# A nanobody against a GIY-YIG domain-containing protein

Target, a GIY-YIG domain-containing protein from a viral metagenome (possibly one domain of it): MWNVYLLEDLDHKRTYVGATLDIHRRLLQHNGIQAGGARATSGREWSRVCHVTGFPHQKSALQFEWKWKNLSKKEVGKTALGRRIQALIVLLNLEQSTSKATDYKEYVDNLQVVWEDSRNVVDV

Starting nanobody, numbered sequentially along the chain: QVQLQESGGGLVQAGGSLRLSCAVSGITVSLLNMYWYRQAPGKQRELVAIITANGLTFYADSAKGRFTISRDNTKNTVYLQMDNLKPEDTAVYYCNAQRDYDNYWGQGTQVTVSS

Computed backbone of the complex, before any changes:
Amino acid sequence: MWNVYLLEDLDHKRTYVGATLDIHRRLLQHNGIQAGGARATSGREWSRVCHVTGFPHQKSALQFEWKWKNLSKKEVGKTALGRRIQALIVLLNLEQSTSKATDYKEYVDNLQVVWEDSRNVVDV
Amino acid sequence: QVQLQESGGGLVQAGGSLRLSCAVSGITVSLLNMYWYRQAPGKQRELVAIITANGLTFYADSAKGRFTISRDNTKNTVYLQMDNLKPEDTAVYYCNAQRDYDNYWGQGTQVTVSS
Repeated sequence: MWNVYLLEDLDHKRTYVGATLDIHRRLLQHNGIQAGGARATSGREWSRVCHVTGFPHQKSALQFEWKWKNLSKKEVGKTALGRRIQALIVLLNLEQSTSKATDYKEYVDNLQVVWEDSRNVVDV
Repeated sequence: QVQLQESGGGLVQAGGSLRLSCAVSGITVSLLNMYWYRQAPGKQRELVAIITANGLTFYADSAKGRFTISRDNTKNTVYLQMDNLKPEDTAVYYCNAQRDYDNYWGQGTQVTVSS
């Protein structure tokens, strides 16, 4: 199932939002343990803060990912993590991710945020 | 068996305050991420506030500065203090608990704010 996830680096300075079918393998890739990471995450150590599941298909996950990134740019919080989480709350309270996306209430499964216990969700 | 029971709803005039409670049984509340949602008639359910297992809090823009989520581990209960209430806050308020992929929902408590 498609997931949209939020990473934070170990220094609590940078964040990353992505989409994947396998959040475990994708984290290994971002951390350079497996090939296929991303340019933006290269050279840092990452932990997963949370992931969102319940997307009916890849398109809906990518639309959610894009909107999350877009809303994050508009947030004025003091930390990168805080801006991402405030953007996530805004996004979850929309009817749909983008103007052309399927309404969330039409999803067969509900959107669900899964918070990872080892996350450093300390500043907003 | 995990159960969530909301209470503390009612009718209040605009500008007033209410304190909602979510009593949790069957699991220790400090192991959970806890949420308050609300749903007004004809609208989708809206996330209002979050308290994480490690005690961090987050709020929707509609709630910031007016609502406070808190937790009392000795009573195994989560609260939503709602101050300066507005007619737009009229809704059924639900508490929600999450552990991994498991979700638990309360039955809801009605809050009605008269103008």

All structures and changes in binding described here are computed, not measured.

## 1. N33K

N33, in the nanobody's CDR1, rests against W115 on a target strand. Predicted binding after N33K is much weaker, so the starting design remains the reference. The variant has no reliable docked position. A long, charged side chain probably fits poorly beside the tryptophan ring.

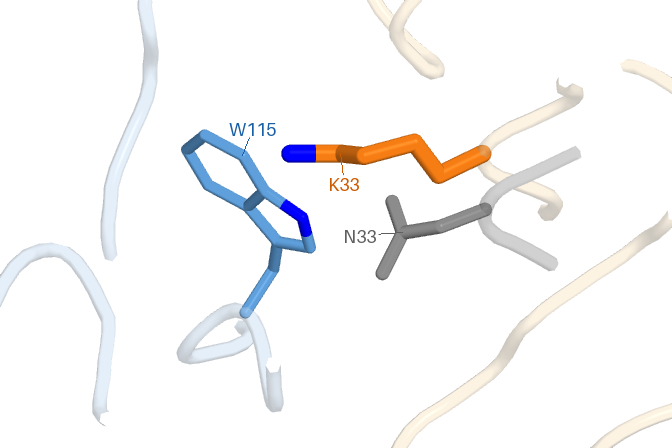
N33K beside target W115, with the old side chain in gray, the new one in orange and target residues in blue. Here and below, any dashes link polar atoms that lie close in one sampled model; a bond that most other predictions lack is treated as absent in the text.

## 2. F58W

F58, in CDR2, lies against I85 on a target helix. In terms of predicted binding, F58W is a large step backward from the reference. Its placement on the target is uncertain. Tryptophan preserves aromatic character, so its extra bulk is the likely problem.

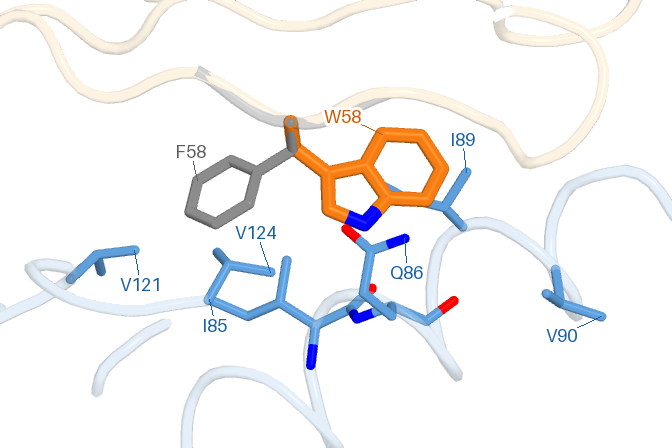
F58W overlaid on the reference pose, near target I85, Q86, I89 and V90.

## 3. L56S

L56, also in CDR2, has no lasting contact with the target. The L56S form is predicted to perform far better than the reference and replaces it. Serine makes no lasting contact either, but nanobody N54 now meets target R119, and Y101 reaches target T53. The benefit seems indirect, perhaps because a small polar residue lets the loop settle differently.

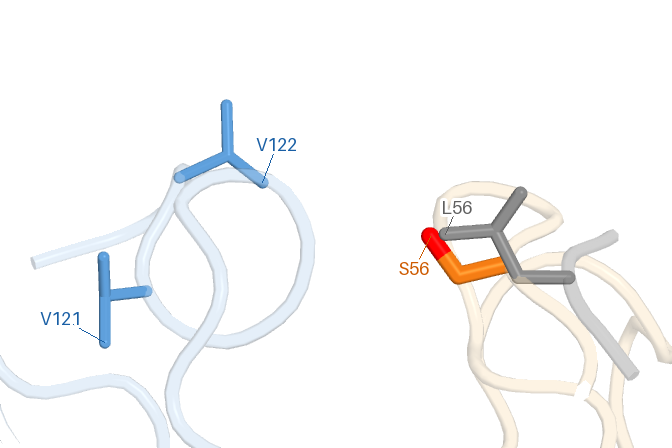
L56S with target V121 and V122.

## 4. D100K

D100, in CDR3, only grazes the target's Q112 and V114. Computed binding after D100K is much weaker, and the edit is dropped. Lysine reaches target N120 and nanobody Y35 gains packing against W115, while Y101 loses its contact with T53. Reversing the charge and lengthening the side chain may unsettle CDR3.

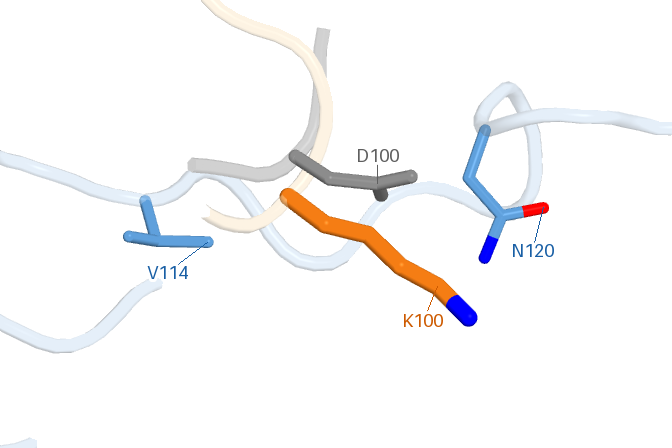
D100K with target V114 and N120.

## 5. F58S

In the current reference, F58 touches both I85 and W115 of the target. F58S is predicted to be a major setback for binding and is not kept. No dependable pose emerges. Serine is probably too small and polar to cover the hydrophobic surface between these residues.

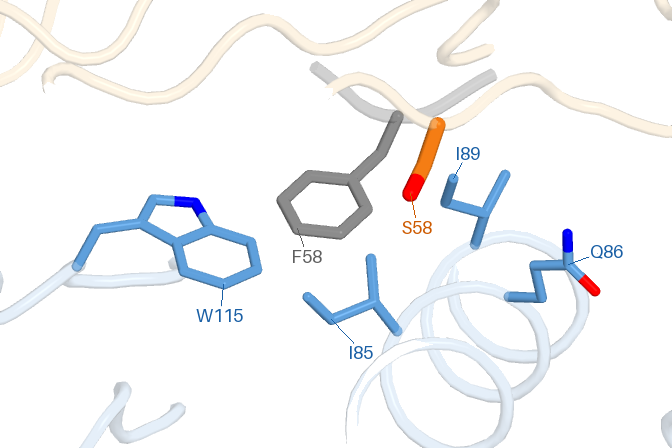
F58S with target I85, Q86, I89 and W115.

## 6. F58K

This edit puts lysine in place of the same ring that contacts target I85 and W115. The F58K form performs far worse than the reference in the prediction and is set aside. Again, the complex cannot be placed with confidence. Lysine offers a hydrocarbon stem, but burying its charged tip in a nonpolar patch is likely to be costly.

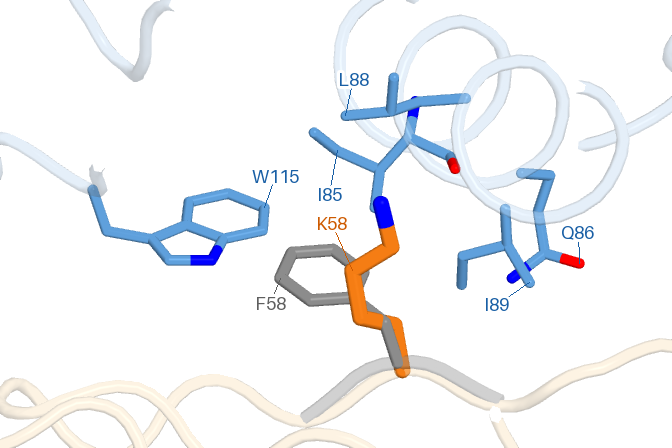
F58K superimposed on the reference pose, near target I85, L88, I89 and W115.

## 7. Y101K

Y101, in CDR3, hydrogen-bonds to target H51, lies against H51, T53 and V114, and bonds to Q112 through its backbone. Binding after Y101K is expected to be much weaker, so tyrosine stays. Lysine holds none of these contacts steadily. A flexible, charged chain seems a poor substitute for a ring that spreads across the strands and presents a hydroxyl group.

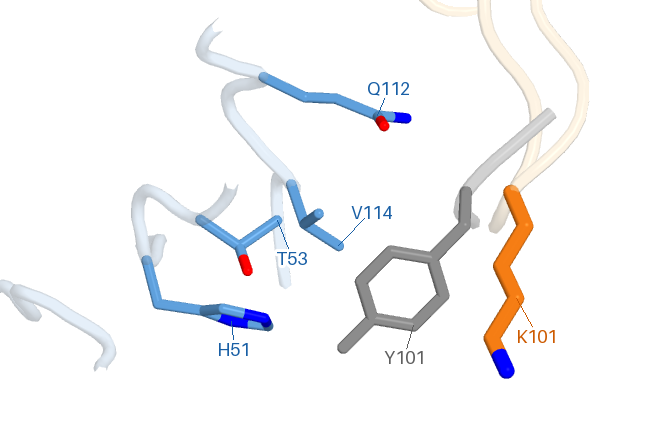
Y101K with target H51, T53, Q112 and V114.

## 8. G55N

G55, in CDR2, brushes the target's R119. For predicted binding, G55N is neither a gain nor a loss, and the reference stands. Asparagine finds no stable partner, while nanobody N54 loses its packing on R119 and K64 loses its packing on Q86. Those contacts appear to contribute little.

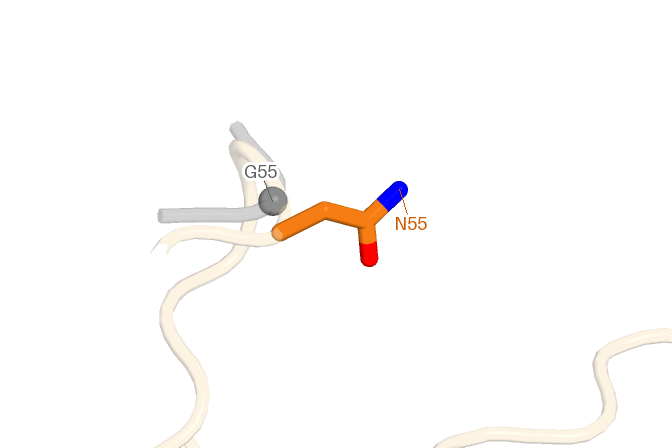
G55N, with no target residue near enough to be drawn.

## 9. T52L

T52, in CDR2, sits against target W115. The T52L form is predicted to outperform the reference and is carried forward. Leucine keeps the W115 contact, although nanobody I50 no longer touches that ring and N54 leaves R119. A larger, fully nonpolar side chain probably suits the tryptophan better than threonine does.

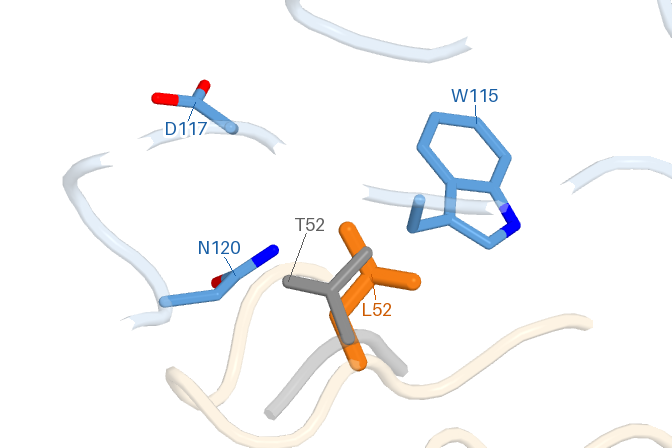
T52L with target W115, D117 and N120.

## 10. D100P

D100 still makes only glancing contact with target Q112 and V114. Modelled binding after D100P is much weaker, and the reference is unchanged. Proline presses against V114, and nanobody L31 and E46 pick up contacts with V122 and N93, respectively. However, the hydrogen bonds from nanobody Q98 to the V113 backbone and from Y101 to H51 and Q112 disappear. Proline's constrained backbone may pull CDR3 out of alignment with the target strands.

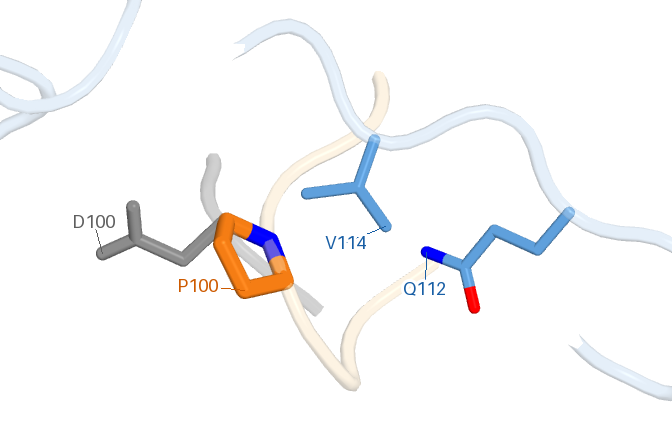
D100P with target Q112 and V114.

## 11. F58Y

With L52 in place, F58 contacts target I85. In terms of predicted binding, F58Y is an improvement, and this variant becomes the reference. Tyrosine lies against I85 just as phenylalanine does. No hydrogen bond appears for the added hydroxyl, so the contacts leave the gain unexplained.

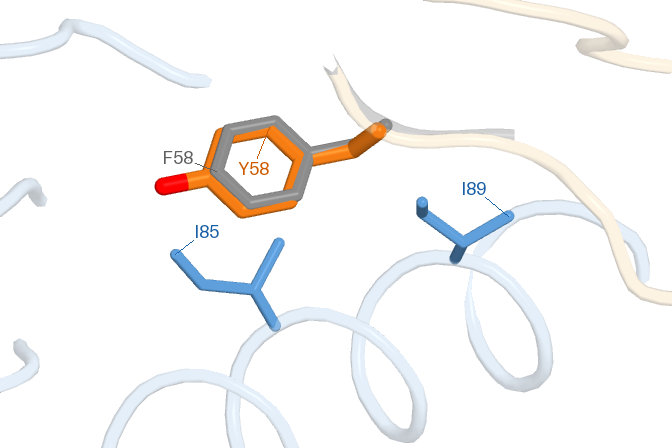
F58Y with target I85 and I89.

## 12. L52T

L52 rests on target W115, and this edit restores the original threonine alongside Y58. The L52T form is computed to perform worse than the reference, so leucine is retained. Threonine still touches W115, now joined by nanobody I50 and Y58, while Y101 loses its packing against Q112. Leucine is favored with either ring at position 58, suggesting that fit against W115 matters more than how many residues reach it.

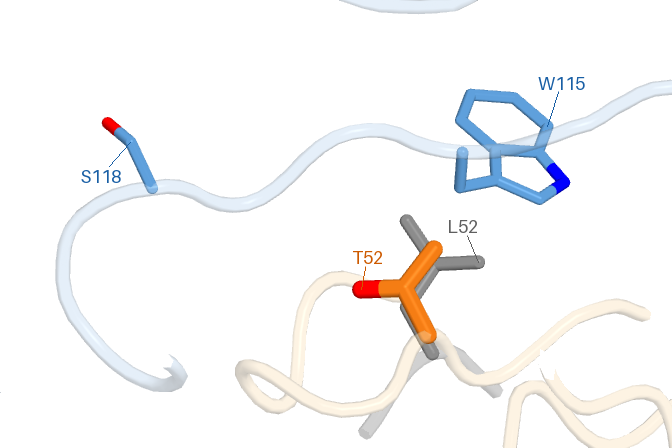
L52T with target W115 and S118.

## 13. Y58L

Y58 leans on the target's I85. Predicted binding after Y58L is about the same, and the reference keeps tyrosine. Leucine touches both I85 and W115, while nanobody I50 loses contact with I89 and Y101 loses its packing against Q112. Position 58 apparently needs a moderately large hydrophobic body, which does not have to be aromatic.

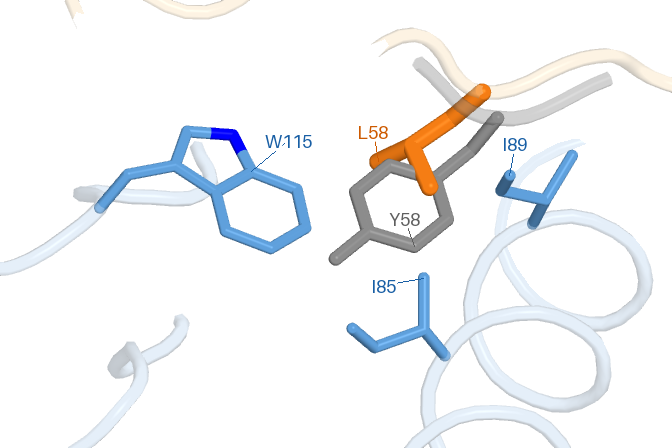
Y58L with target I85, I89 and W115.

## 14. D100T

D100 lightly touches target Q112, V114 and V121. D100T is a large step backward in predicted binding and is discarded. Threonine forms a backbone hydrogen bond to Q112, while nanobody Y101 stops packing against that residue. These modest shifts do not account for so large a loss. Since lysine, proline and threonine all fare badly, aspartate may contribute through its negative charge or by shaping the loop.

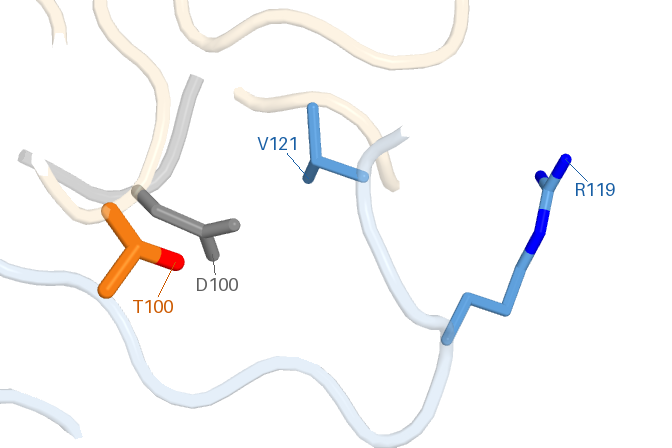
D100T with target R119 and V121.

## 15. I50R

I50, in CDR2, sits against I89 on the target helix. The I50R form is expected to bind far less well than the reference and is not adopted. It yields no trustworthy pose. Arginine likely crowds the site and brings a charge into a contact between nonpolar side chains.

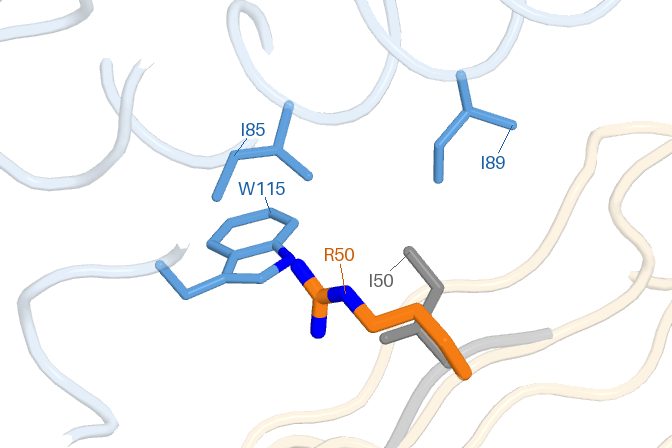
I50R overlaid on the reference pose, near target I85, I89 and W115.

## 16. Y101N

Y101 hydrogen-bonds to target H51, covers T53, Q112 and V114, and keeps its backbone bond to Q112. Computed binding after Y101N is weaker, so the reference holds. Asparagine only skims Q112 and V114. Its amide can form hydrogen bonds but probably lacks the reach and flat surface of tyrosine, which neither replacement reproduces.

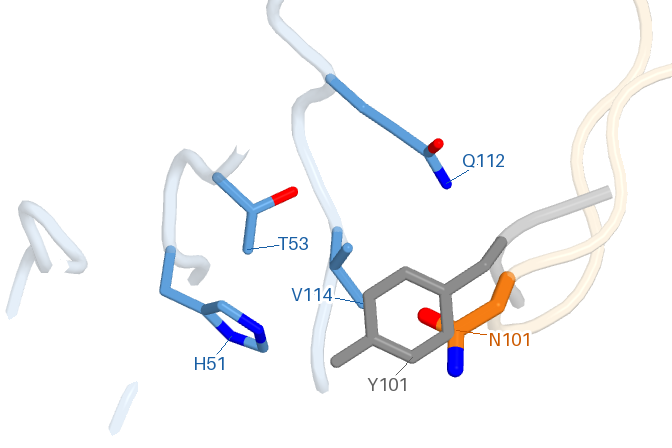
Y101N with target H51, T53, Q112 and V114.

## 17. N33E

N33 continues to lie against target W115. In terms of predicted binding, N33E falls far behind the reference and is left out. The variant cannot be docked reliably. Glutamate fares as poorly as lysine, which suggests that this site resists extra length, charge of either sign, or both.

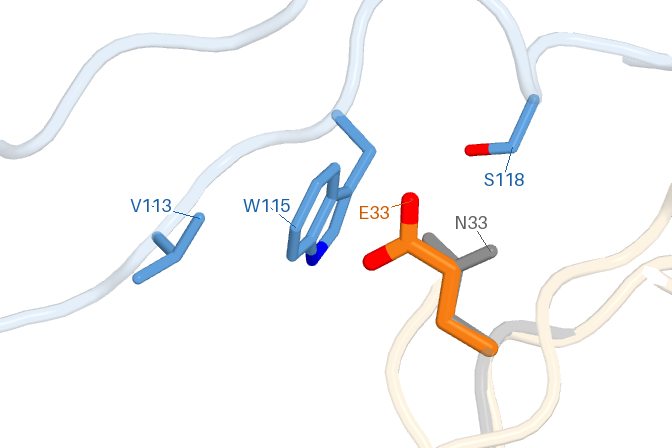
N33E superimposed on the reference pose, near target V113, W115 and S118.

## 18. N33S

This edit exchanges the asparagine beside target W115 for serine. The N33S form is predicted to perform on a par with the reference, which keeps N33. Serine makes only faint contact with W115. Being small and neutral thus seems more important here than packing closely against the ring.

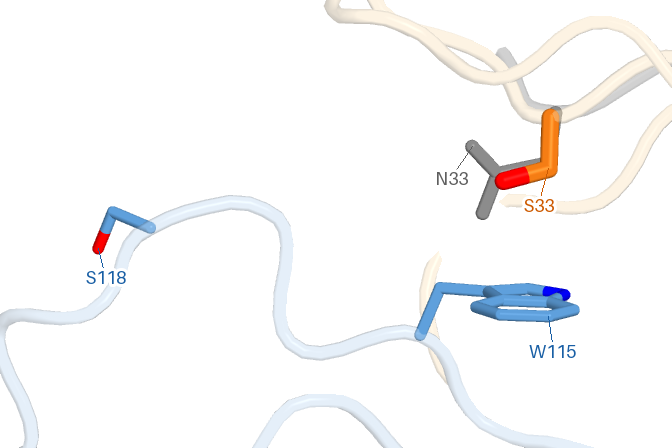
N33S with target W115 and S118.

## The resulting design

The best design overall carries T52L, L56S and F58Y, all in CDR2. Its predicted binding is far better than that of the starting nanobody, and its interface is modelled with confidence.

Final sequence: QVQLQESGGGLVQAGGSLRLSCAVSGITVSLLNMYWYRQAPGKQRELVAIILANGSTYYADSAKGRFTISRDNTKNTVYLQMDNLKPEDTAVYYCNAQRDYDNYWGQGTQVTVSS

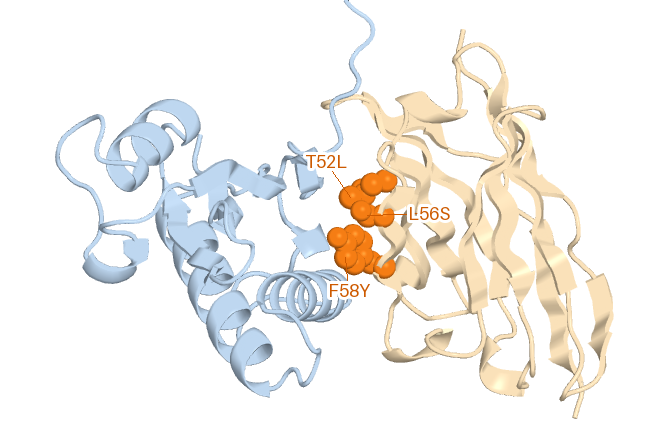
The whole final complex, with the target in pale blue, the nanobody in pale orange and the side chains that differ from the start as orange spheres.

## What this target wants from a binder

The predictions favor hydrophobic coverage of target I85, I89 and W115. On the nanobody, that means leucine over threonine at 52, isoleucine over arginine at 50, and tyrosine or leucine at 58. Position 33 does best with a small, neutral residue such as asparagine or serine. Serine is strongly preferred to leucine at 56, despite making no steady contact.

Along the target strands, the predictions favor keeping nanobody Y101, which bonds to H51 and Q112 and covers T53 and V114. Its neighbor D100 is also worth preserving, although it hardly touches the target.

Other modelled contacts come from nanobody residues that no variant tests. Y35 hydrogen-bonds to W115, and Q98 to the V113 backbone. L47 lies against I89 and bonds through its backbone to N93, while Q44 touches E95. D61, K64 and the Y59 backbone all bond to Q86, though D61 also sits near the like-charged target E75.

The predictions argue against long, charged side chains at nanobody positions 33, 50, 58 and 101, against residues as small as serine or as bulky as tryptophan at 58, and against edits that disturb the hydrogen bonds between CDR3 and the target strands.